# Fitting an antibody to the helices of CutA

Arginine was the signature residue of this site on CutA, a bacterial divalent-cation tolerance protein. It recurred along the helices, offering both a charged tip for pairing and a long stem for packing.

Target sequence: MKRQGSGGTRTGQRRRAIVVLVTAASERQADRIGRALVKSELAACVNILPGARSIFRWEGKLSQEREVLLIVKSRADLFGRLAAEVKRLHSYQVPEVIAVPISHGTADYLAWIQKTTHK

Starting antibody Fv: VH: EVQLQESGPSLVKPSQTLSLTCSVTGDPEEAEELSWIRKFPGNKLEYMGYILHDGSTVYHPSLKSRISITRDTSKNQHYLQLSSVTTEDTATYYCANLRGDYWGEGTLVTVSA VL: DIVLTQSPATLSVTPGDSVSLSCRASQSVEVALHWYQQKSHESPRLLIKYADLRESGIPSRFSGSGSGTDFTLSINSVETEDFGMYFCQQSDKKPWTFGGGTKLEIK

Backbone model:
Amino acid sequence: MKRQGSGGTRTGQRRRAIVVLVTAASERQADRIGRALVKSELAACVNILPGARSIFRWEGKLSQEREVLLIVKSRADLFGRLAAEVKRLHSYQVPEVIAVPISHGTADYLAWIQKTTHK
Amino acid sequence: EVQLQESGPSLVKPSQTLSLTCSVTGDPEEAEELSWIRKFPGNKLEYMGYILHDGSTVYHPSLKSRISITRDTSKNQHYLQLSSVTTEDTATYYCANLRGDYWGEGTLVTVSA
Amino acid sequence: DIVLTQSPATLSVTPGDSVSLSCRASQSVEVALHWYQQKSHESPRLLIKYADLRESGIPSRFSGSGSGTDFTLSINSVETEDFGMYFCQQSDKKPWTFGGGTKLEIK
Repeated sequence: MKRQGSGGTRTGQRRRAIVVLVTAASERQADRIGRALVKSELAACVNILPGARSIFRWEGKLSQEREVLLIVKSRADLFGRLAAEVKRLHSYQVPEVIAVPISHGTADYLAWIQKTTHK
Repeated sequence: EVQLQESGPSLVKPSQTLSLTCSVTGDPEEAEELSWIRKFPGNKLEYMGYILHDGSTVYHPSLKSRISITRDTSKNQHYLQLSSVTTEDTATYYCANLRGDYWGEGTLVTVSA
Repeated sequence: DIVLTQSPATLSVTPGDSVSLSCRASQSVEVALHWYQQKSHESPRLLIKYADLRESGIPSRFSGSGSGTDFTLSINSVETEDFGMYFCQQSDKKPWTFGGGTKLEIK
């Protein structure tokens, strides 16, 4: 059985549902980002989880910050615009915005993501 | 939903300080972060600056020495002050939320002796 | 500062024509380019965000395209209510800037 070429599934993969992880400096910033993403139809849903501890190296020193995690459900083809909206609203110039594909989801929920995000 | 309305004097003398207020009605969260934009004669628009949720401001470099953007969240008002005005500051002044989907009606300010 | 150059400065058309308005950025703004309409005696109205995402309530005859430095606003079959000024605006690099505008007028 021959595999299908990537061109034949390109549009389906580009509209694939994704989970985007965003960190915000405060609950207030997270709330503003989450509301903006949903209102602009760049995201279907945003879960806001306070209490993240971020540990990282900065300028050679181990640093820690208290942050808020946003779990964002959206589409792969909207990721660039979603990231740009986060950048516009974030207090720092290089916000953490990364995504993973949703490998499995219930059919009704995945369809809802498609219906509630920008066509 | 939110409504934005600019208010302040329509005539200001050169060298004085231009002071405008943007009043927010409706959902205050829609306009907590707010921009001031002006439209010059000849239809040129300029972002003067904006204020973020944490109170920090970003100003146009050409205005940095003369501009102040502040807010009073208890009154749902934002304020613009532009010092040492000249006739080149004659423009229609707008406030708009940061996303740009809600704008005030604009107020014409003429700087003239 | 990022300079946005809009062309043409004025575009005279008959209702029913299809038109394209250009916005060129002096350096890449990625997709952070937005389009506004301003009719006489009105405040600006956001039409298109992030190059090609039409705002709610904006007619489908408006569409946007482009990325990086070259952007286009297209109006398919211009209607009489479409005449007015059109501005592009970038939000990628501070300070945020507007283009000089294109006036769409009746021929």

Every structure and every effect on binding described here came from a computer model's assessment of the interface, not from measurement. Antibody residues carry H: or L: for the heavy or light chain and are numbered sequentially along each chain. Residues without a prefix belong to CutA.

## The heavy-chain loops

The first mutant combined H:E32D with H:L98M and was predicted to be tolerated, with no real gain. In CDR-H1, the shorter aspartate kept the glutamate's salt bridges to Arg28 and Arg32. In CDR-H3, methionine kept the hydrogen bond to Arg88, which came from the backbone and so needed no particular side chain. The starting design was retained.

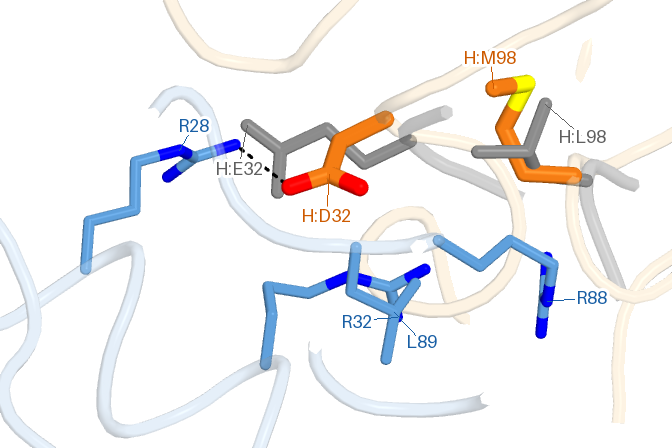
H:E32D and H:L98M are shown near Arg28, Arg32 and Arg88, with old side chains in gray, new ones in orange and target residues in blue. The close-ups each come from a single predicted structure, whose polar contacts are dashed; the description keeps to bonds found in a majority of the models.

H:E29I left predicted affinity about the same and was not kept. This CDR-H1 glutamate had formed a salt bridge with Arg35 and a backbone hydrogen bond to Arg32, whereas isoleucine only grazed Asp31 and Arg35. A new backbone hydrogen bond from L:Asp92 to Lys87 may have offset the loss.

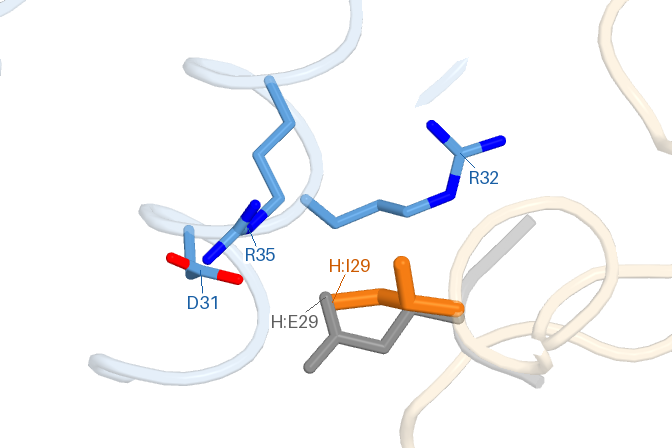
H:E29I is shown beside Asp31, Arg32 and Arg35.

## CDR-L2 and CDR-H3

Pairing H:L98F with L:Y50E was predicted to impair binding severely. L:Tyr50, in CDR-L2, had lain against Arg81, Ala84 and Glu85, hydrogen bonding to Glu85 and, through its backbone, to Arg81. The mutant could not be placed reliably, so its contacts were unknown. Putting an acid near Glu85 was a plausible problem, but the phenylalanine may also have contributed.

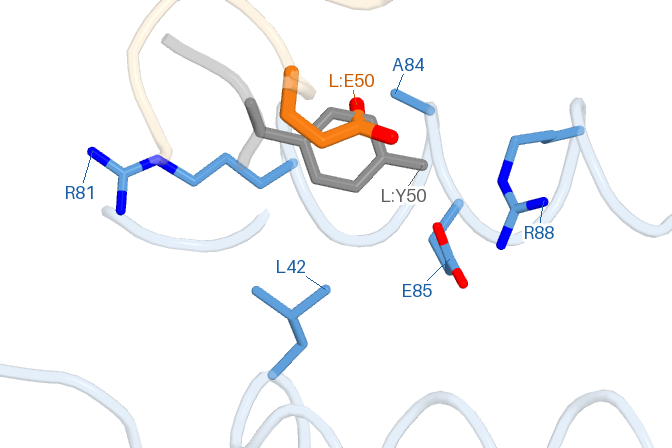
L:Y50E is shown with Arg81, Ala84 and Glu85.

With L:Y50A alone, predicted affinity decreased. Again no trustworthy pose emerged, but this mutation isolated the tyrosine. Alanine offers a backbone without the ring or hydroxyl, which suggested that the side chain helped seat the antibody on this helix.

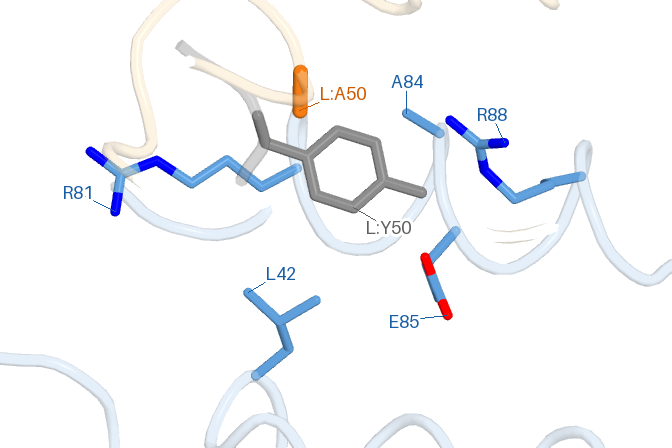
L:Y50A is shown among Leu42, Arg81, Ala84, Glu85 and Arg88.

The combination of L:Y50R and L:L53F was predicted to be very damaging. L:Leu53 had rested against Leu78, Arg81 and His118, so both mutations altered the same patch. Arginine might have been repelled by Arg81, and phenylalanine might have been too bulky, but without a dependable pose neither idea could be checked.

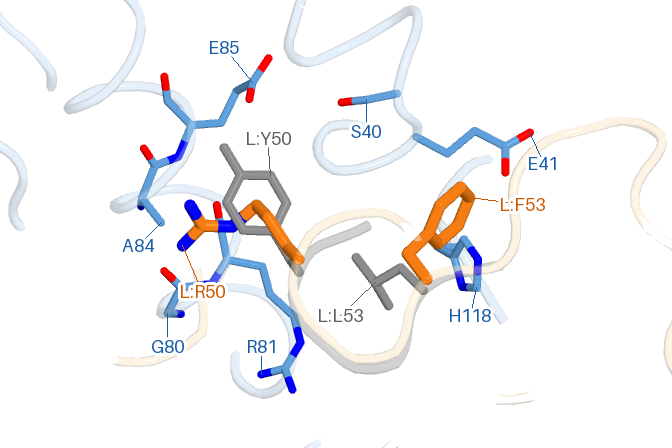
L:Y50R and L:L53F are laid onto the earlier design's pose, near Arg81, Glu85 and His118.

H:R99P together with L:R54T was predicted to improve binding. In CDR-H3, H:Arg99 had only skimmed Lys39, Glu85 and Arg88, while proline packed against Arg88. In CDR-L2, threonine gave up a backbone hydrogen bond to His118. Elsewhere, H:Glu32 gained a salt bridge to Arg35, H:Glu33 met Leu89, and L:Val31 reached Gly80.

Removing positive charges that faced a basic surface probably helped, although the share of each mutation was unknown. Both were carried forward in the best design so far.

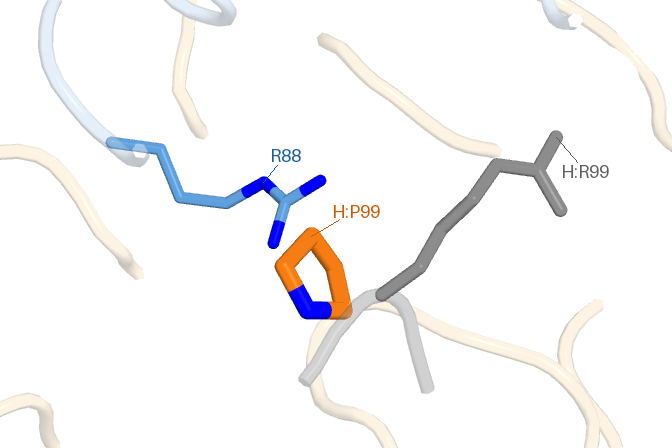
H:R99P is shown at Arg88, with the old binder laid onto the new pose.

## Around Arg32 and Leu89

The mutant carrying H:E32D and H:H53E was predicted to bind far more weakly than the best design so far. H:Glu32 had bridged to Arg32 and Arg35, but aspartate now held no lasting contact. In CDR-H2, H:His53 had touched Arg32 and Leu89. Its replacement stayed on Arg32 and paired with Arg28 but left Leu89, as did H:Glu33.

The earlier tolerance of H:E32D cast suspicion on H:H53E, although the background had since changed. A new salt bridge was evidently no guarantee of a better interface.

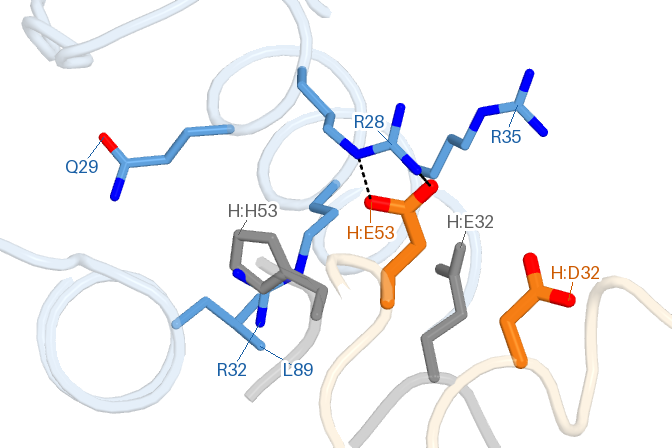
H:H53E and H:E32D are shown with Arg28, Arg32, Arg35 and Leu89.

H:E32V with L:L53S was predicted to diminish binding. Valine could not replace the glutamate's salt bridges to Arg32 and Arg35, and the small serine merely brushed Arg81, where leucine had packed against both Arg81 and His118. H:Glu29 also lost its bridge to Arg35, and H:Pro99 its packing against Arg88. New contacts with His90 and Ser91 apparently did not compensate, and either mutation could have been responsible.

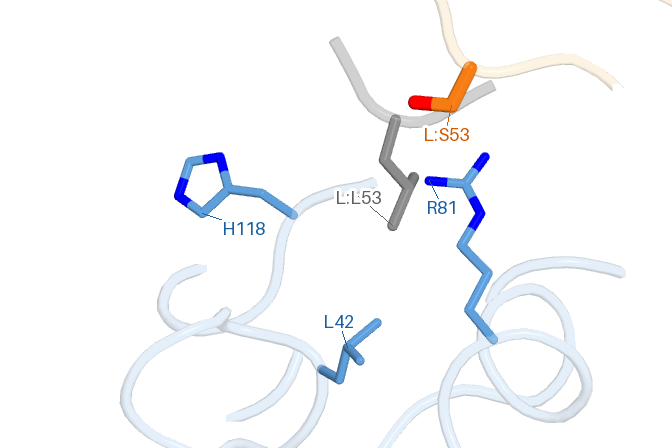
L:L53S is shown beside Leu42, Arg81 and His118.

Predicted affinity increased with the single CDR-H2 mutation H:L52M. Both leucine and methionine lay against Leu89, so the contacts did not explain the gain. The flexible, unbranched methionine may simply have fitted this hydrophobic spot more closely. It joined H:Pro99 and L:Thr54 in the best design so far.

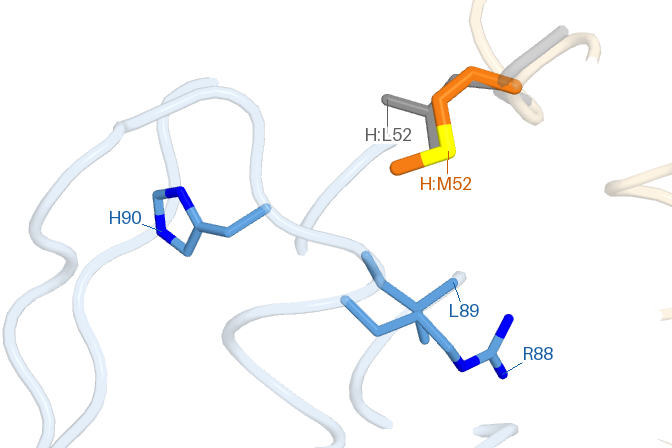
H:L52M is shown near Arg88, Leu89 and His90.

## The helix from Arg81 to Arg88

H:L98Y was predicted to impair binding. Leucine had made only glancing contact with Arg88, whereas tyrosine packed against Glu85 and Arg88 and hydrogen bonded to Glu85. However, the CDR-H1 contacts rearranged: H:Glu29 lost Arg35, and H:Glu32 took over the Lys39 salt bridge from H:Glu30. The larger ring may have won its local contacts at the expense of the wider fit.

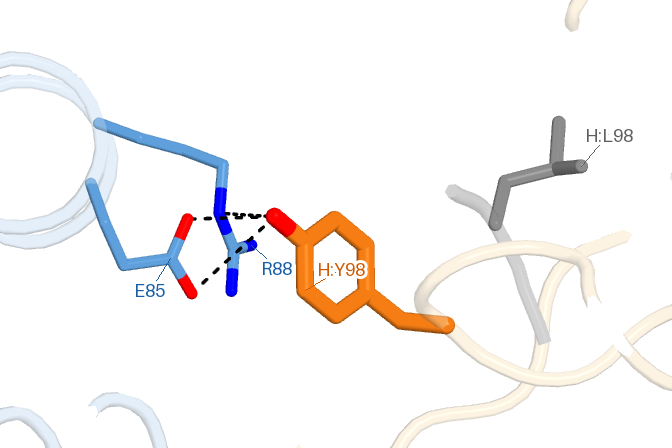
H:L98Y is shown with Glu85 and Arg88, the old binder laid onto the new pose.

In CDR-L2, L:D52P was predicted to be damaging. The aspartate had formed a salt bridge with Arg81, and proline made no stable contact with CutA. Loss of that charge pair was the simplest explanation, though proline could also have strained the loop.

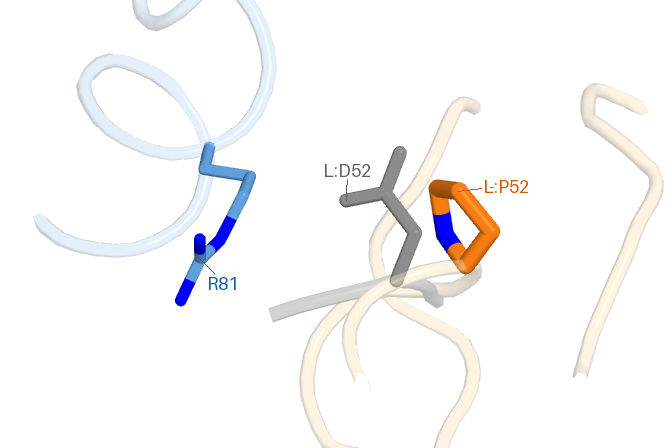
L:D52P is shown opposite Arg81.

## The heavy chain between Arg32 and Arg88

When H:E29I was combined with H:E33D, predicted affinity fell. Isoleucine still lay against Arg35 but could not pair with its charge. H:Glu33 had spanned the site, bridging to Arg32 and Arg88 and touching Leu89, while the shorter aspartate reached only Arg32. Neighbouring H:Glu32 lost its salt bridges too. Since H:E29I had been tolerated earlier, the cost may have come from this broader loosening of CDR-H1.

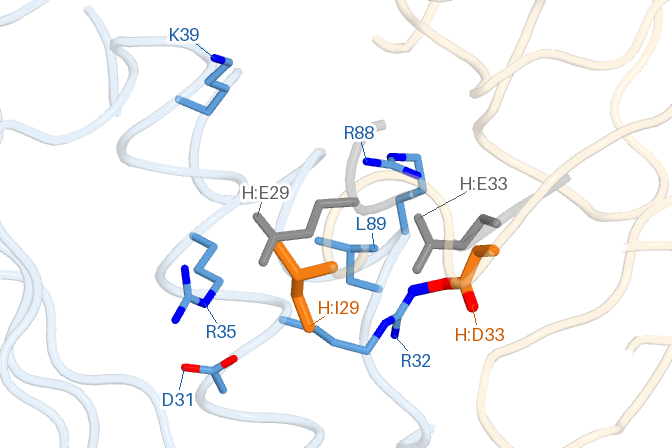
H:E33D and H:E29I are shown with Arg32, Arg35, Arg88 and Leu89.

A mutant with H:E33D and H:H53D was predicted to bind more weakly. Position 33 again lost Arg88 and Leu89. H:His53 had packed against Gln29 and Arg32 and made hydrogen bonds to Arg28 and the backbone of Leu89, but its replacement engaged only Arg32. H:Met52 also came away from Leu89. As with H:H53E, an acid at position 53 gained a salt bridge in a design that lost hydrophobic contact, which seemed a poor exchange.

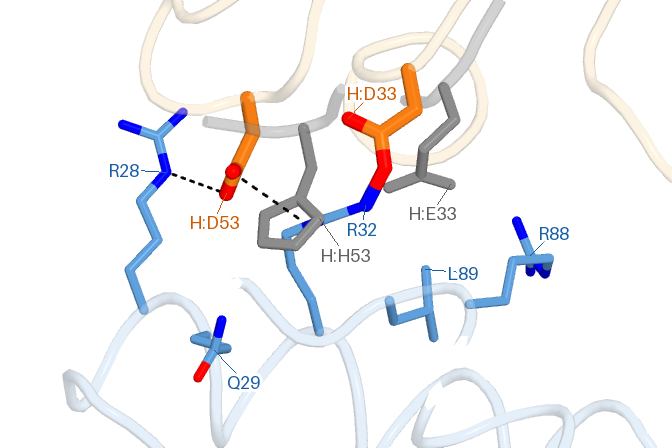
H:H53D and H:E33D are shown among Arg28, Gln29, Arg32, Arg88 and Leu89.

H:Y50Q, in CDR-H2, was predicted to diminish binding. This heavy-chain tyrosine had only lightly touched Arg88, and glutamine made no persistent contact. The larger changes lay elsewhere: H:Glu33 lost its bridge to Arg88, H:Glu32 lost its bridge to Arg35, and the positive L:Lys49 came close to Arg88. The effect therefore appeared to be indirect.

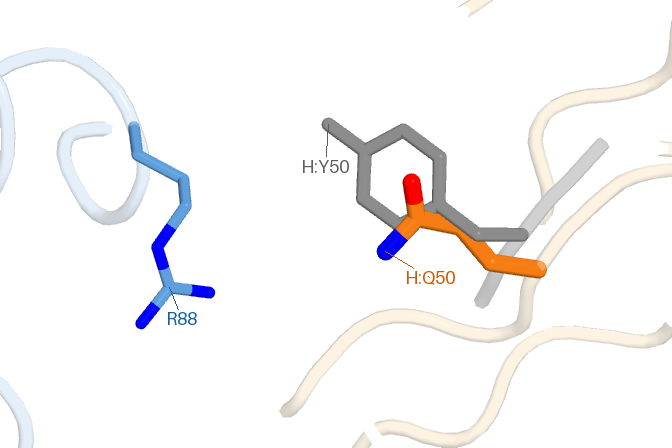
H:Y50Q is shown next to Arg88.

At the same position, H:Y50N was predicted to be tolerated, leaving the best design so far unchanged. Asparagine also lacked a lasting contact, and the bridge from H:Glu33 to Arg88 again disappeared, so neither that bridge nor the ring seemed essential. This mutant was spared the lost Arg35 bridge and the approach of L:Lys49, which may explain why it differed from glutamine.

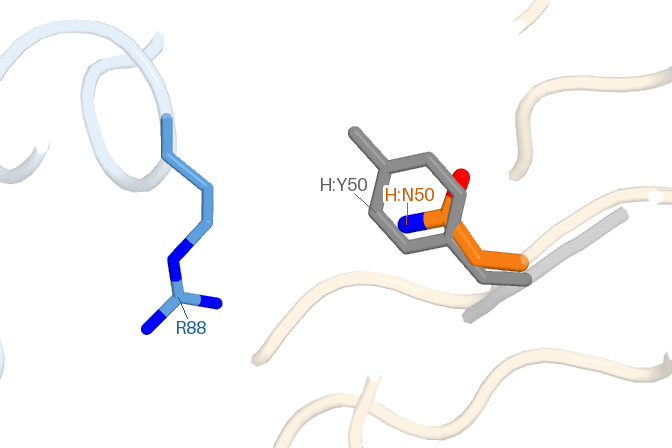
H:Y50N is shown next to Arg88.

H:E33D paired with H:P99L was predicted to boost binding, and both mutations were kept. Aspartate once more held only Arg32. In CDR-H3, leucine packed against Glu85 as well as Arg88, which proline had already contacted. The light chain also closed around Arg88, with a hydrogen bond from L:Tyr50 and packing from L:Ser91, and L:Lys93 no longer sat near the like charge of Lys87.

The shorter acid may have freed Arg88 for new partners, or the leucine may have outweighed a cost of the aspartate. Neither mutation was tried alone, so the credit belonged to the pair.

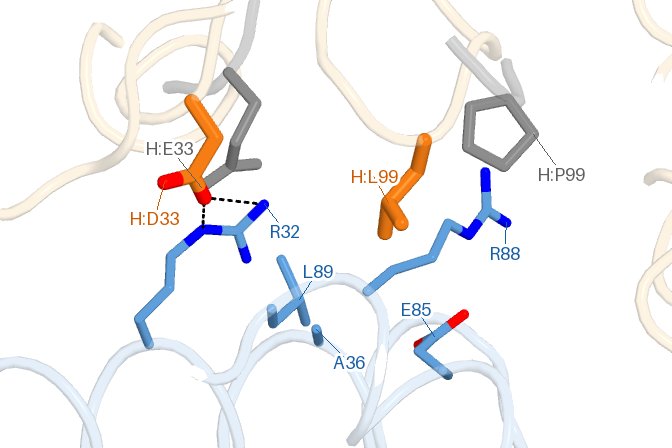
H:E33D and H:P99L are shown with Arg32, Glu85, Arg88 and Leu89.

## The whole interface

That mutant was the best design overall, differing from the start by H:E33D, H:L52M, H:R99L and L:R54T. It was predicted to bind far more tightly than the starting antibody, although confidence in its modelled interface was only moderate.

Final sequence: VH: EVQLQESGPSLVKPSQTLSLTCSVTGDPEEAEDLSWIRKFPGNKLEYMGYIMHDGSTVYHPSLKSRISITRDTSKNQHYLQLSSVTTEDTATYYCANLLGDYWGEGTLVTVSA VL: DIVLTQSPATLSVTPGDSVSLSCRASQSVEVALHWYQQKSHESPRLLIKYADLTESGIPSRFSGSGSGTDFTLSINSVETEDFGMYFCQQSDKKPWTFGGGTKLEIK

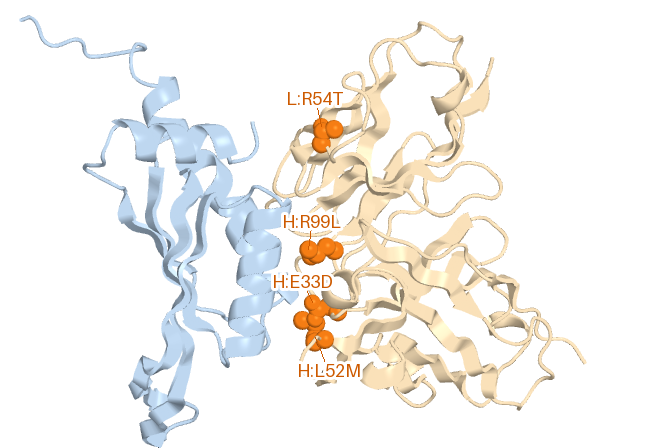
The final complex is shown with CutA in pale blue, the antibody in pale orange and the side chains that differ from the start as orange spheres.

## What CutA wanted from a binder

The predictions favored acids facing the target's basic residues: H:Glu29 and H:Glu32 at Arg35, H:Glu30 at Lys39, H:Asp33 at Arg32, L:Asp52 at Arg81 and L:Asp92 at Lys87. These were not equally important, since single mutations supported keeping L:Asp52 but showed H:Glu29 to be replaceable in the starting design.

They also favored close packing by uncharged side chains. The aromatic L:Tyr50 lay along the helix from Arg81 to Arg88, and the flexible H:Met52 covered Leu89. Paired mutations gave less direct support to H:Leu99 against Glu85 and Arg88, L:Leu53 and L:Thr54 near His118, and H:His53 against Arg28, Gln29 and Arg32.

The changes to avoid, by these predictions, were replacing L:Tyr50, putting an aromatic ring at heavy position 98 or glutamine at heavy position 50, and probably putting an acid at heavy position 53 or restoring the arginines at heavy 99 and light 54. On this basic surface, the favored designs shed positive charge and improved packing while keeping the CDR-H1 acids engaged.